# Fitting a nanobody to a surface of rings and charges

How do you bind a surface that is greasy and charged at once? Our target, a nucleotidyltransferase from the Terrabacteria group, offers strands and a short helical stretch where tryptophans and tyrosines lie among arginines and aspartates. A binder has to cover the rings without burying charges that have no partner.

Here is the target: MSRLFADPLPAHMEWHEGEPGALRVGNRRLVVVEVVRRWRVDGEWWADGIAREYLTLRTADGLLCDIYGDRRRGEWFLQRVMD

And here is the starting nanobody: DVQLVESGGGLVQPGGSLRLSCAASESIDDFNPFAWYRQGPGEQRELVAVILPLDEIKYADSVKGRFTISRDNAKNMVYLLMSNLRPEDTAVYYCNRGSDSPWGQGTQVTVSS

Predicted complex (target, then binder):
Amino acid sequence: MSRLFADPLPAHMEWHEGEPGALRVGNRRLVVVEVVRRWRVDGEWWADGIAREYLTLRTADGLLCDIYGDRRRGEWFLQRVMD
Amino acid sequence: DVQLVESGGGLVQPGGSLRLSCAASESIDDFNPFAWYRQGPGEQRELVAVILPLDEIKYADSVKGRFTISRDNAKNMVYLLMSNLRPEDTAVYYCNRGSDSPWGQGTQVTVSS
């Protein structure tokens, strides 16, 4: 089952030795077991730029989470969840 | 490097429509961003539309409401549907995946008055 959020949900990344370790969304903490894919989107696409890193994380409880981080602000957002 | 080949350009009257195609040499998915650019005579290449990962779409103000970018992953294709074309849309159109793909030859769109 797949859920795409119309407005991405704010998330907080917990880092373990420079790698994603857990993702906190609201009151939930999702333990990360794998970074499945990664894509960096940098700057030159618009006049004022876009600087994001997109990740698909597999969690210990079996979810795939599509998230992105705004590299200029250091904020993370959950956009889609799949199982 | 992924190779991107543009096609679908042509001569069209003002108010007309065209659909441009961009064929990718590798499998694509919703994590691959794509952009359409155009370059008019004597001008620098400008961004027209982009489809970001997870299908977030943005358009240049000059084309909002008239152009639609889309992706068909099963066919390894990206499209630009252009409607209500104007003479100022005349340009060579290019698709690109950002810094990791070379520029193709583009496809000429000419909107004749």
């Amino acid at each position: 089952m797949s859920r795409l959020f119309a407005d991405p949900l704010p998330a907080h990344m917990e880092w373990h030795e420079g790698e994603p370790g857990a993702l906190r969304v609201g009151n939930r903490r999702l333990v990360v077991v794998e970074v499945v894919r990664r894509w960096r989107v940098d700057g030159e696409w618009w006049a004022d730029g876009i600087a994001r890193e997109y990740l698909t994380l597999r969690t210990a409880d079996g979810l795939l989470c599509d998230i992105y981080g705004d590299r200029r602000r250091g904020e993370w957002f959950l956009q889609r969840v799949m199982d | 490097d992924v190779q991107l080949v543009e096609s679908g350009g042509g001569l069209v009257q003002p108010g007309g429509s065209l659909r441009l195609s961009c064929a990718a040499s590798e499998s694509i998915d919703d994590f691959n961003p794509f952009a359409w650019y155009r370059q008019g005579p004597g001008e620098q290449r400008e961004l027209v539309a982009v489809i970001l990962p997870l299908d977030e779409i943005k358009y240049a103000d000059s084309v909002k409401g008239r152009f639609t970018i889309s992706r068909d992953n099963a066919k390894n294709m990206v499209y630009l549907l252009m409607s209500n074309l104007r003479p100022e849309d005349t340009a060579v159109y290019y698709c690109n995946r950002g810094s990791d793909s070379p520029w193709g030859q583009g496809t000429q769109v000419t909107v004749s008055s």

Every structure and every effect on binding that follows is computed, and none is measured. Numbering runs sequentially along each chain, with no antibody scheme. Each variant is built on the current lead and compared with it, beginning with the starting nanobody.

## N32D + I57T + K58H + S101G

In the binder, N32 grazes the target's W39, K58 lies against its W46, and I57 and S101 make no lasting contact. With these replacements, the predicted interaction loses strength.

The binder shifts. Its D32 pairs with the target's R37 and H58 keeps the W46 contact, but its D30 loses salt bridges to R37 and R80. The new ion pair may not repay that loss, though we cannot single out one replacement.

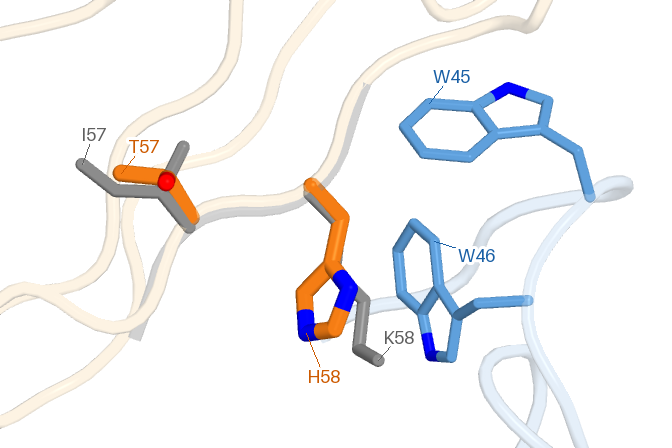
K58H and I57T near the target's W45 and W46, with the old binder laid onto the new pose, old side chains gray, new ones orange and target residues blue. Each close-up shows one of several predicted models, with close polar atoms joined by dashes; a bond that most other predictions lack is treated as absent in the text.

## F31W + N32Y + K58Y

The binder's F31 rests on the target's R37, R38, W39, Y54 and L55, while N32 brushes W39 and K58 meets W46. This aromatic trio is expected to improve binding, and it becomes the current lead.

The pose moves. W31 keeps the target's R37 and Y54 and reaches D66, I67, Y68 and Q79. Its backbone hydrogen-bonds to W39, and it also bonds to the backbone of L55. The binder's Y32 lies against R37, and Y58 covers W46 and A47. Tryptophan offers a broad face and a ring NH, which plausibly suit this partly polar patch, but the credit belongs to the set.

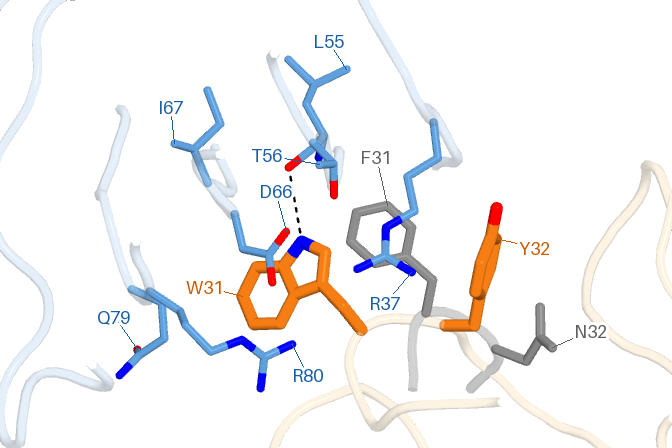
F31W and N32Y with the target's R37, L55, D66, I67 and Q79.

## E56P

The binder's E56 forms a salt bridge with the target's R52. Once proline is introduced, the nanobody becomes a weaker binder in the model.

P56 makes no lasting contact. Losing the charge pair is the simplest explanation, although proline may also strain the backbone.

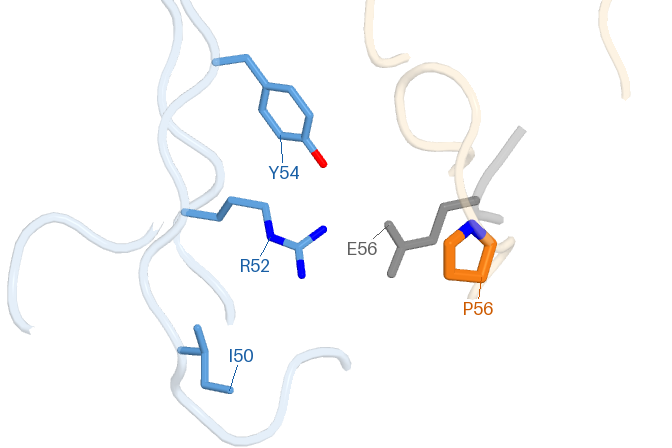
E56P beside the target's I50, R52 and Y54.

## V50A + L54M + S99R

The binder's V50 touches the target's W46, L54 touches Q79, and S99 has no steady partner. This variant is predicted to bind less tightly than the current lead.

A50 now meets the target's W45, M54 stays on Q79, and R99 skims R40. The binder's framework gains a hydrogen bond to W45 but loses a contact with W46. Bringing arginine up to arginine may be costly, though that is not tested alone.

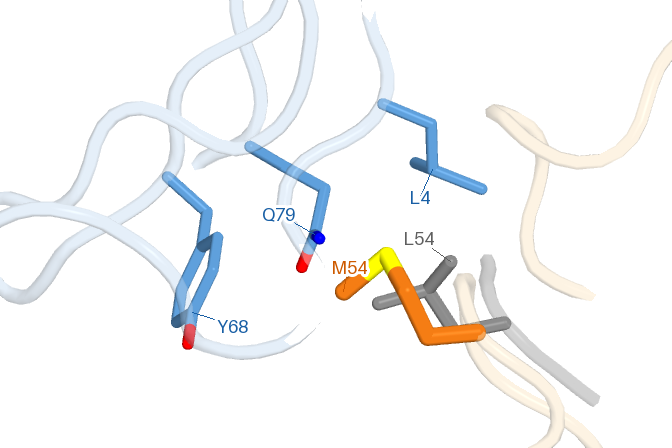
L54M near the target's L4, Y68 and Q79.

## Y32R

The binder's Y32 lies against the target's R37. With arginine here, the computed interaction loses strength.

R32 touches the target's W39 but puts positive charge close to R37. Repulsion probably replaces a comfortable contact between ring and arginine.

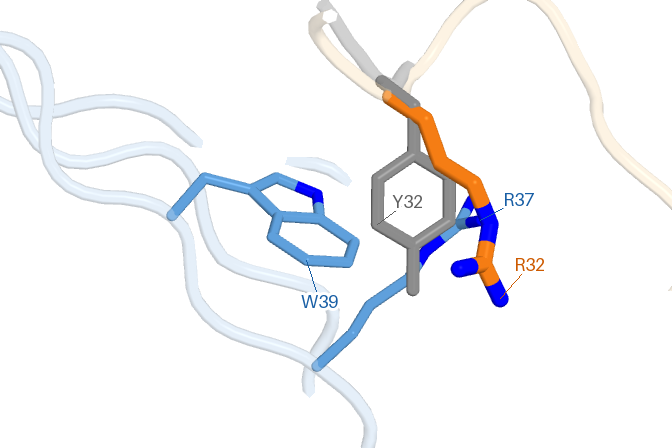
Y32R with the target's R37 and W39.

## W31F + Y32D + Y58K

The binder's W31 fills the patch around the target's Y54 and D66, Y32 meets R37, and Y58 covers W46 and A47. Replacing them is expected to weaken binding greatly.

The model finds no trustworthy placement, so we have no new contacts to read. The variant undoes the aromatic trio, which suggests that those side chains matter collectively.

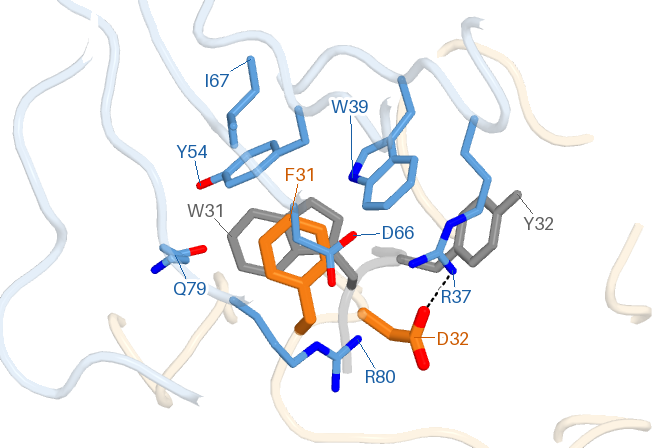
W31F and Y32D with the target's R37, W39, Y54 and D66.

## P33I

The binder's P33 sits on the target's W39. With isoleucine in its place, we get a weaker predicted binder.

I33 touches the target's W39 and Y54, and the binder's R97 reaches W39 as its L52 and P53 lose it. That exchange does not clearly explain the result, so touching more of the target is no guarantee.

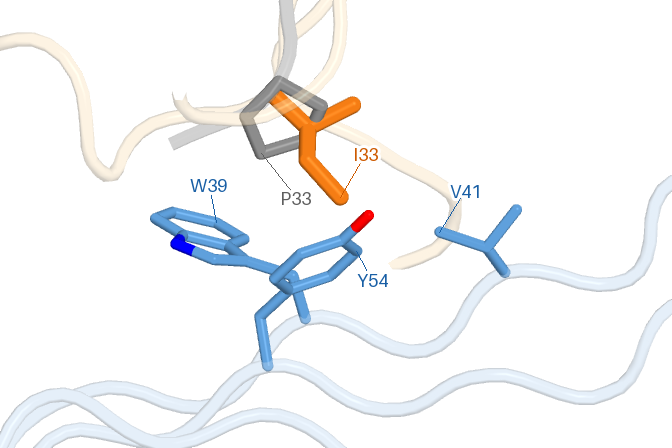
P33I among the target's W39, V41 and Y54.

## Y32L + P53L + L54R + Y58K

The binder's Y32 meets the target's R37, P53 touches W39 and Y54, L54 touches Q79, and Y58 covers W46 and A47. The variant is predicted to bind far less tightly than the current lead.

No dependable pose emerges. Losing both tyrosines, removing a loop-stiffening proline and adding positive charge near an arginine-rich site could all contribute.

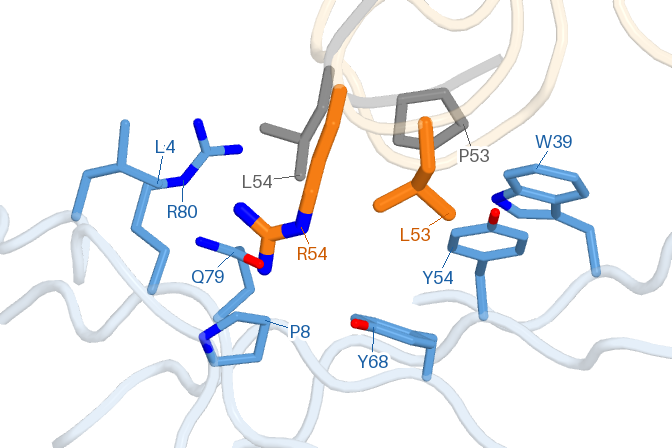
P53L and L54R, laid onto the earlier design's pose, with the target's W39, Y54, Q79 and R80.

## D29N + D30F + W31V + P33N

The binder's D29 and D30 pair with the target's R37 and R80 respectively, W31 lies against Y54 and its neighbors, and P33 sits on W39. Here the modelled interaction loses a great deal of strength.

The binder cannot be placed reliably. Stripping CDR1 of both acids and its largest ring probably removes much of its grip.

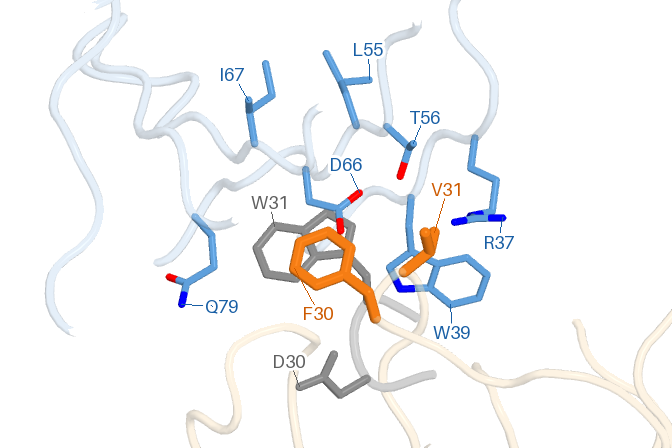
W31V and D30F with the target's R37, W39, D66 and Q79.

## P33V + V50A + L54M + R97T

The binder's P33 touches the target's W39, V50 touches W46, and L54 touches Q79, while R97 has no steady partner. This combination is expected to improve binding, and we carry it forward as the current lead.

V33 spans the target's W39, V41 and Y54, M54 adds L4, and T97 settles on W39, while A50 loses contact. The binder's S99 now hydrogen-bonds to the backbones of R40 and D42. Perhaps shorter threonine lets CDR3 approach. Notice that V50A and L54M also appeared in a losing variant, so their company matters.

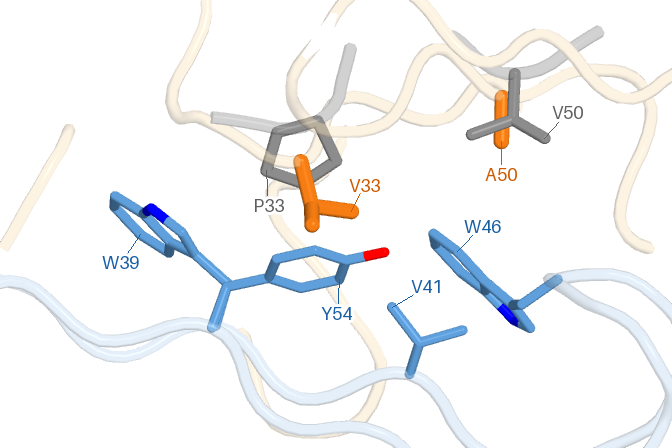
P33V and V50A with the target's W39, V41, W46 and Y54.

## A35L

The binder's A35 has no lasting contact with the target. Once leucine is introduced, the nanobody becomes a tighter binder by prediction, and this is the new current lead.

L35 makes no steady contact either. Instead, the binder's S99 comes to rest on the target's R40 and trades packing against D42 for another hydrogen bond to it. Leucine may act indirectly, filling space in the binder and positioning CDR3.

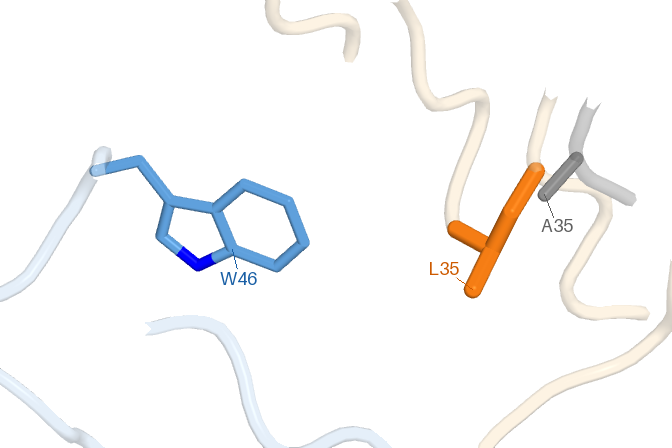
A35L near the target's W46.

## L52M

The binder's L52 only brushes the target's V41, W46, R52 and Y54. The methionine variant is predicted to bind about as tightly as the current lead, so leucine stays.

M52 sits more fully against the target's V41, W46 and Y54. The cost of ordering a flexible side chain may cancel that gain.

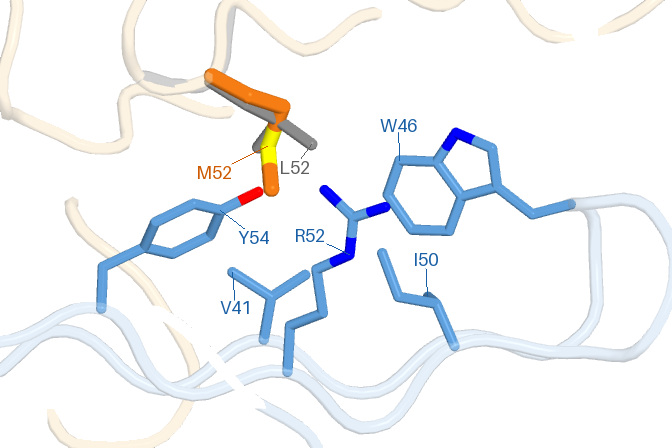
L52M among the target's V41, W46, R52 and Y54.

## D30E + W31Q + M54F + D100W

The binder's D30 and D100 pair with the target's R80 and R40 respectively, W31 fills its patch by Y54, and M54 touches L4 and Q79. With these replacements, the predicted interaction weakens sharply.

E30 keeps its salt bridge, and F54 adds the target's D66 and R80. But Q31, despite bonding to T56, gives up Y54, I67, Q79 and tryptophan's hydrogen bonds, and W100 finds no partner. The losses at binder positions 31 and 100 are the likely causes.

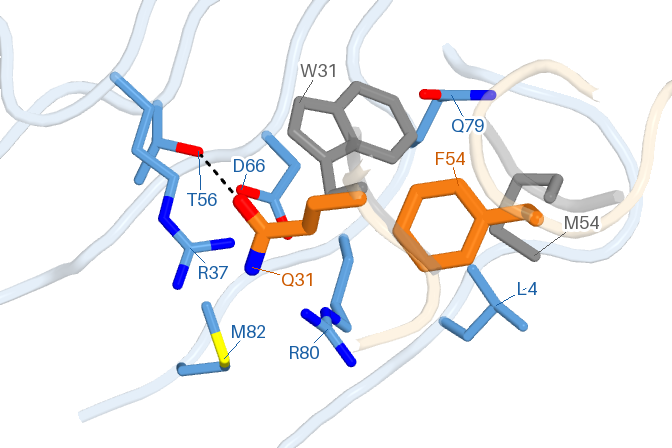
W31Q and M54F with the target's L4, R37, T56, D66 and Q79.

## D30I + L52I + M54L + T97S

The binder's D30 pairs with the target's R80, L52 skims the V41 region, M54 touches L4 and Q79, and T97 touches W39. These replacements are expected to weaken binding greatly.

I30 cannot form a salt bridge, although the binder's D29 picks up the target's R80. I52 remains loose, and L54 loses L4. S97 keeps W39, but neighboring S99 loses its backbone bond and packing with R40. Modest losses across the loops may be adding up.

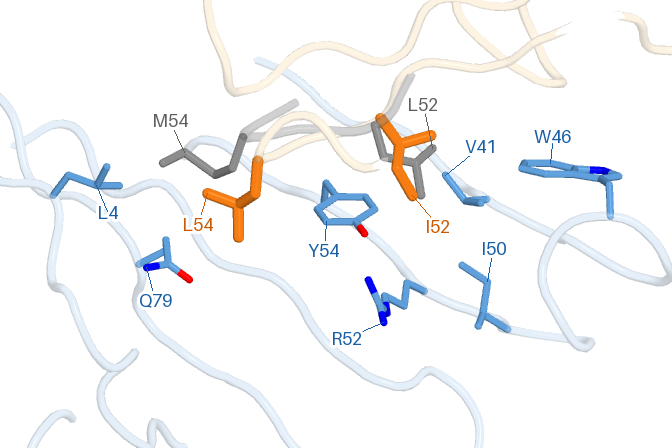
L52I and M54L with the target's L4, V41, I50, Y54 and Q79.

## L52H

We return to the binder's L52, in light contact with the target's V41, W46, R52 and Y54. With histidine, the nanobody becomes a far weaker binder in the model.

No credible pose is found. A rigid, polar ring may fit poorly in a largely greasy space that accepts leucine or methionine.

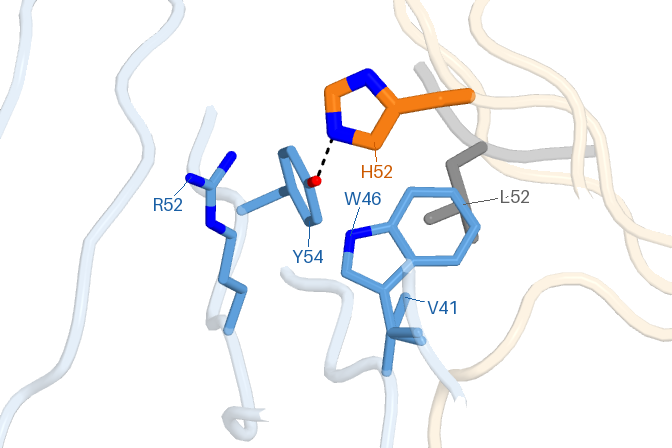
L52H with the target's V41, W46, R52 and Y54.

## W31Y + Y32F + L35V + E56S

The binder's W31 bonds to the target's W39 and L55, Y32 lies against R37 and W39, L35 has no steady partner, and E56 pairs with R52. This variant is predicted to bind far less tightly than the current lead.

Y31 keeps the bond to the target's W39 and adds bonds to Q79 and the I67 backbone, but loses R37 and L55. F32 keeps tyrosine's contacts, and V35 still has none. S56 drops the salt bridge, and the binder's S99 loses the contacts gained with A35L. New hydrogen bonds apparently cannot cover these losses.

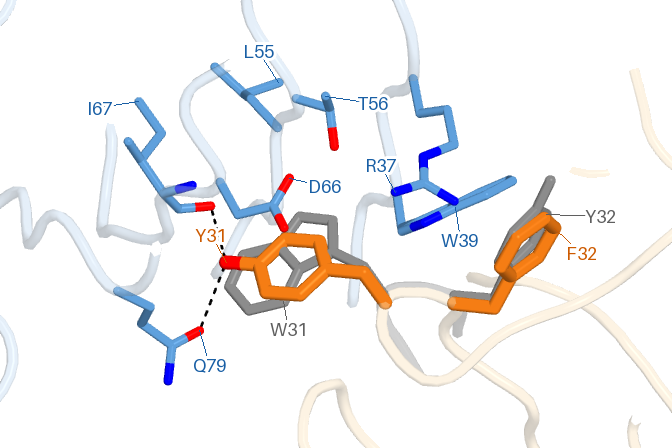
W31Y and Y32F with the target's R37, W39, L55, I67 and Q79.

## What this target wants

The best design carries F31W + N32Y + P33V + A35L + V50A + L54M + K58Y + R97T. It has a confidently modelled interface and is predicted to bind far better than the start.

Its sequence is: DVQLVESGGGLVQPGGSLRLSCAASESIDDWYVFLWYRQGPGEQRELVAAILPMDEIYYADSVKGRFTISRDNAKNMVYLLMSNLRPEDTAVYYCNTGSDSPWGQGTQVTVSS

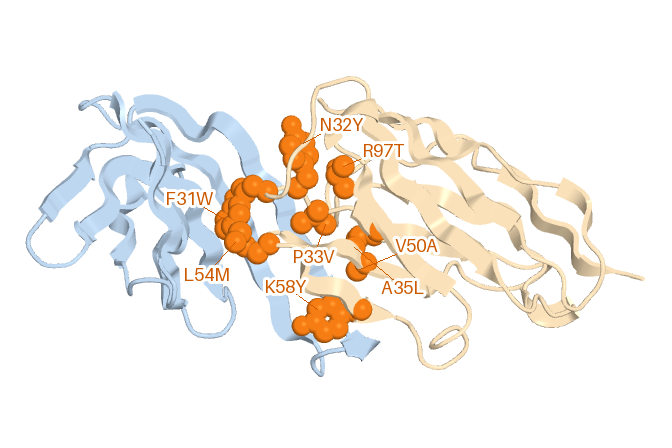
The whole final complex, with the target pale blue, the binder pale orange and side chains that differ from the start as orange spheres.

The predictions favor an aromatic center in the binder: W31 against the target's Y54, D66 and I67, Y32 against R37 and W39, and Y58 over W45 and W46. Every variant that replaces W31 fares far worse, though always alongside other replacements. Around this center they favor acids, with the binder's D29, D30, E56 and D100 meeting the target's R37, R80, R52 and R40 respectively.

The preferred combination also puts the binder's compact V33 and T97 on the target's W39, flexible M54 on L4 and Q79, and small, polar S99 along R40 and D42. Leucine at binder position 35 seems to help indirectly, and position 52 accepts leucine or methionine.

The predictions argue against positive charge beside the target's arginines and against giving up salt bridges. In the binder, they also disfavor isoleucine at 33, histidine at 52 and proline at 56.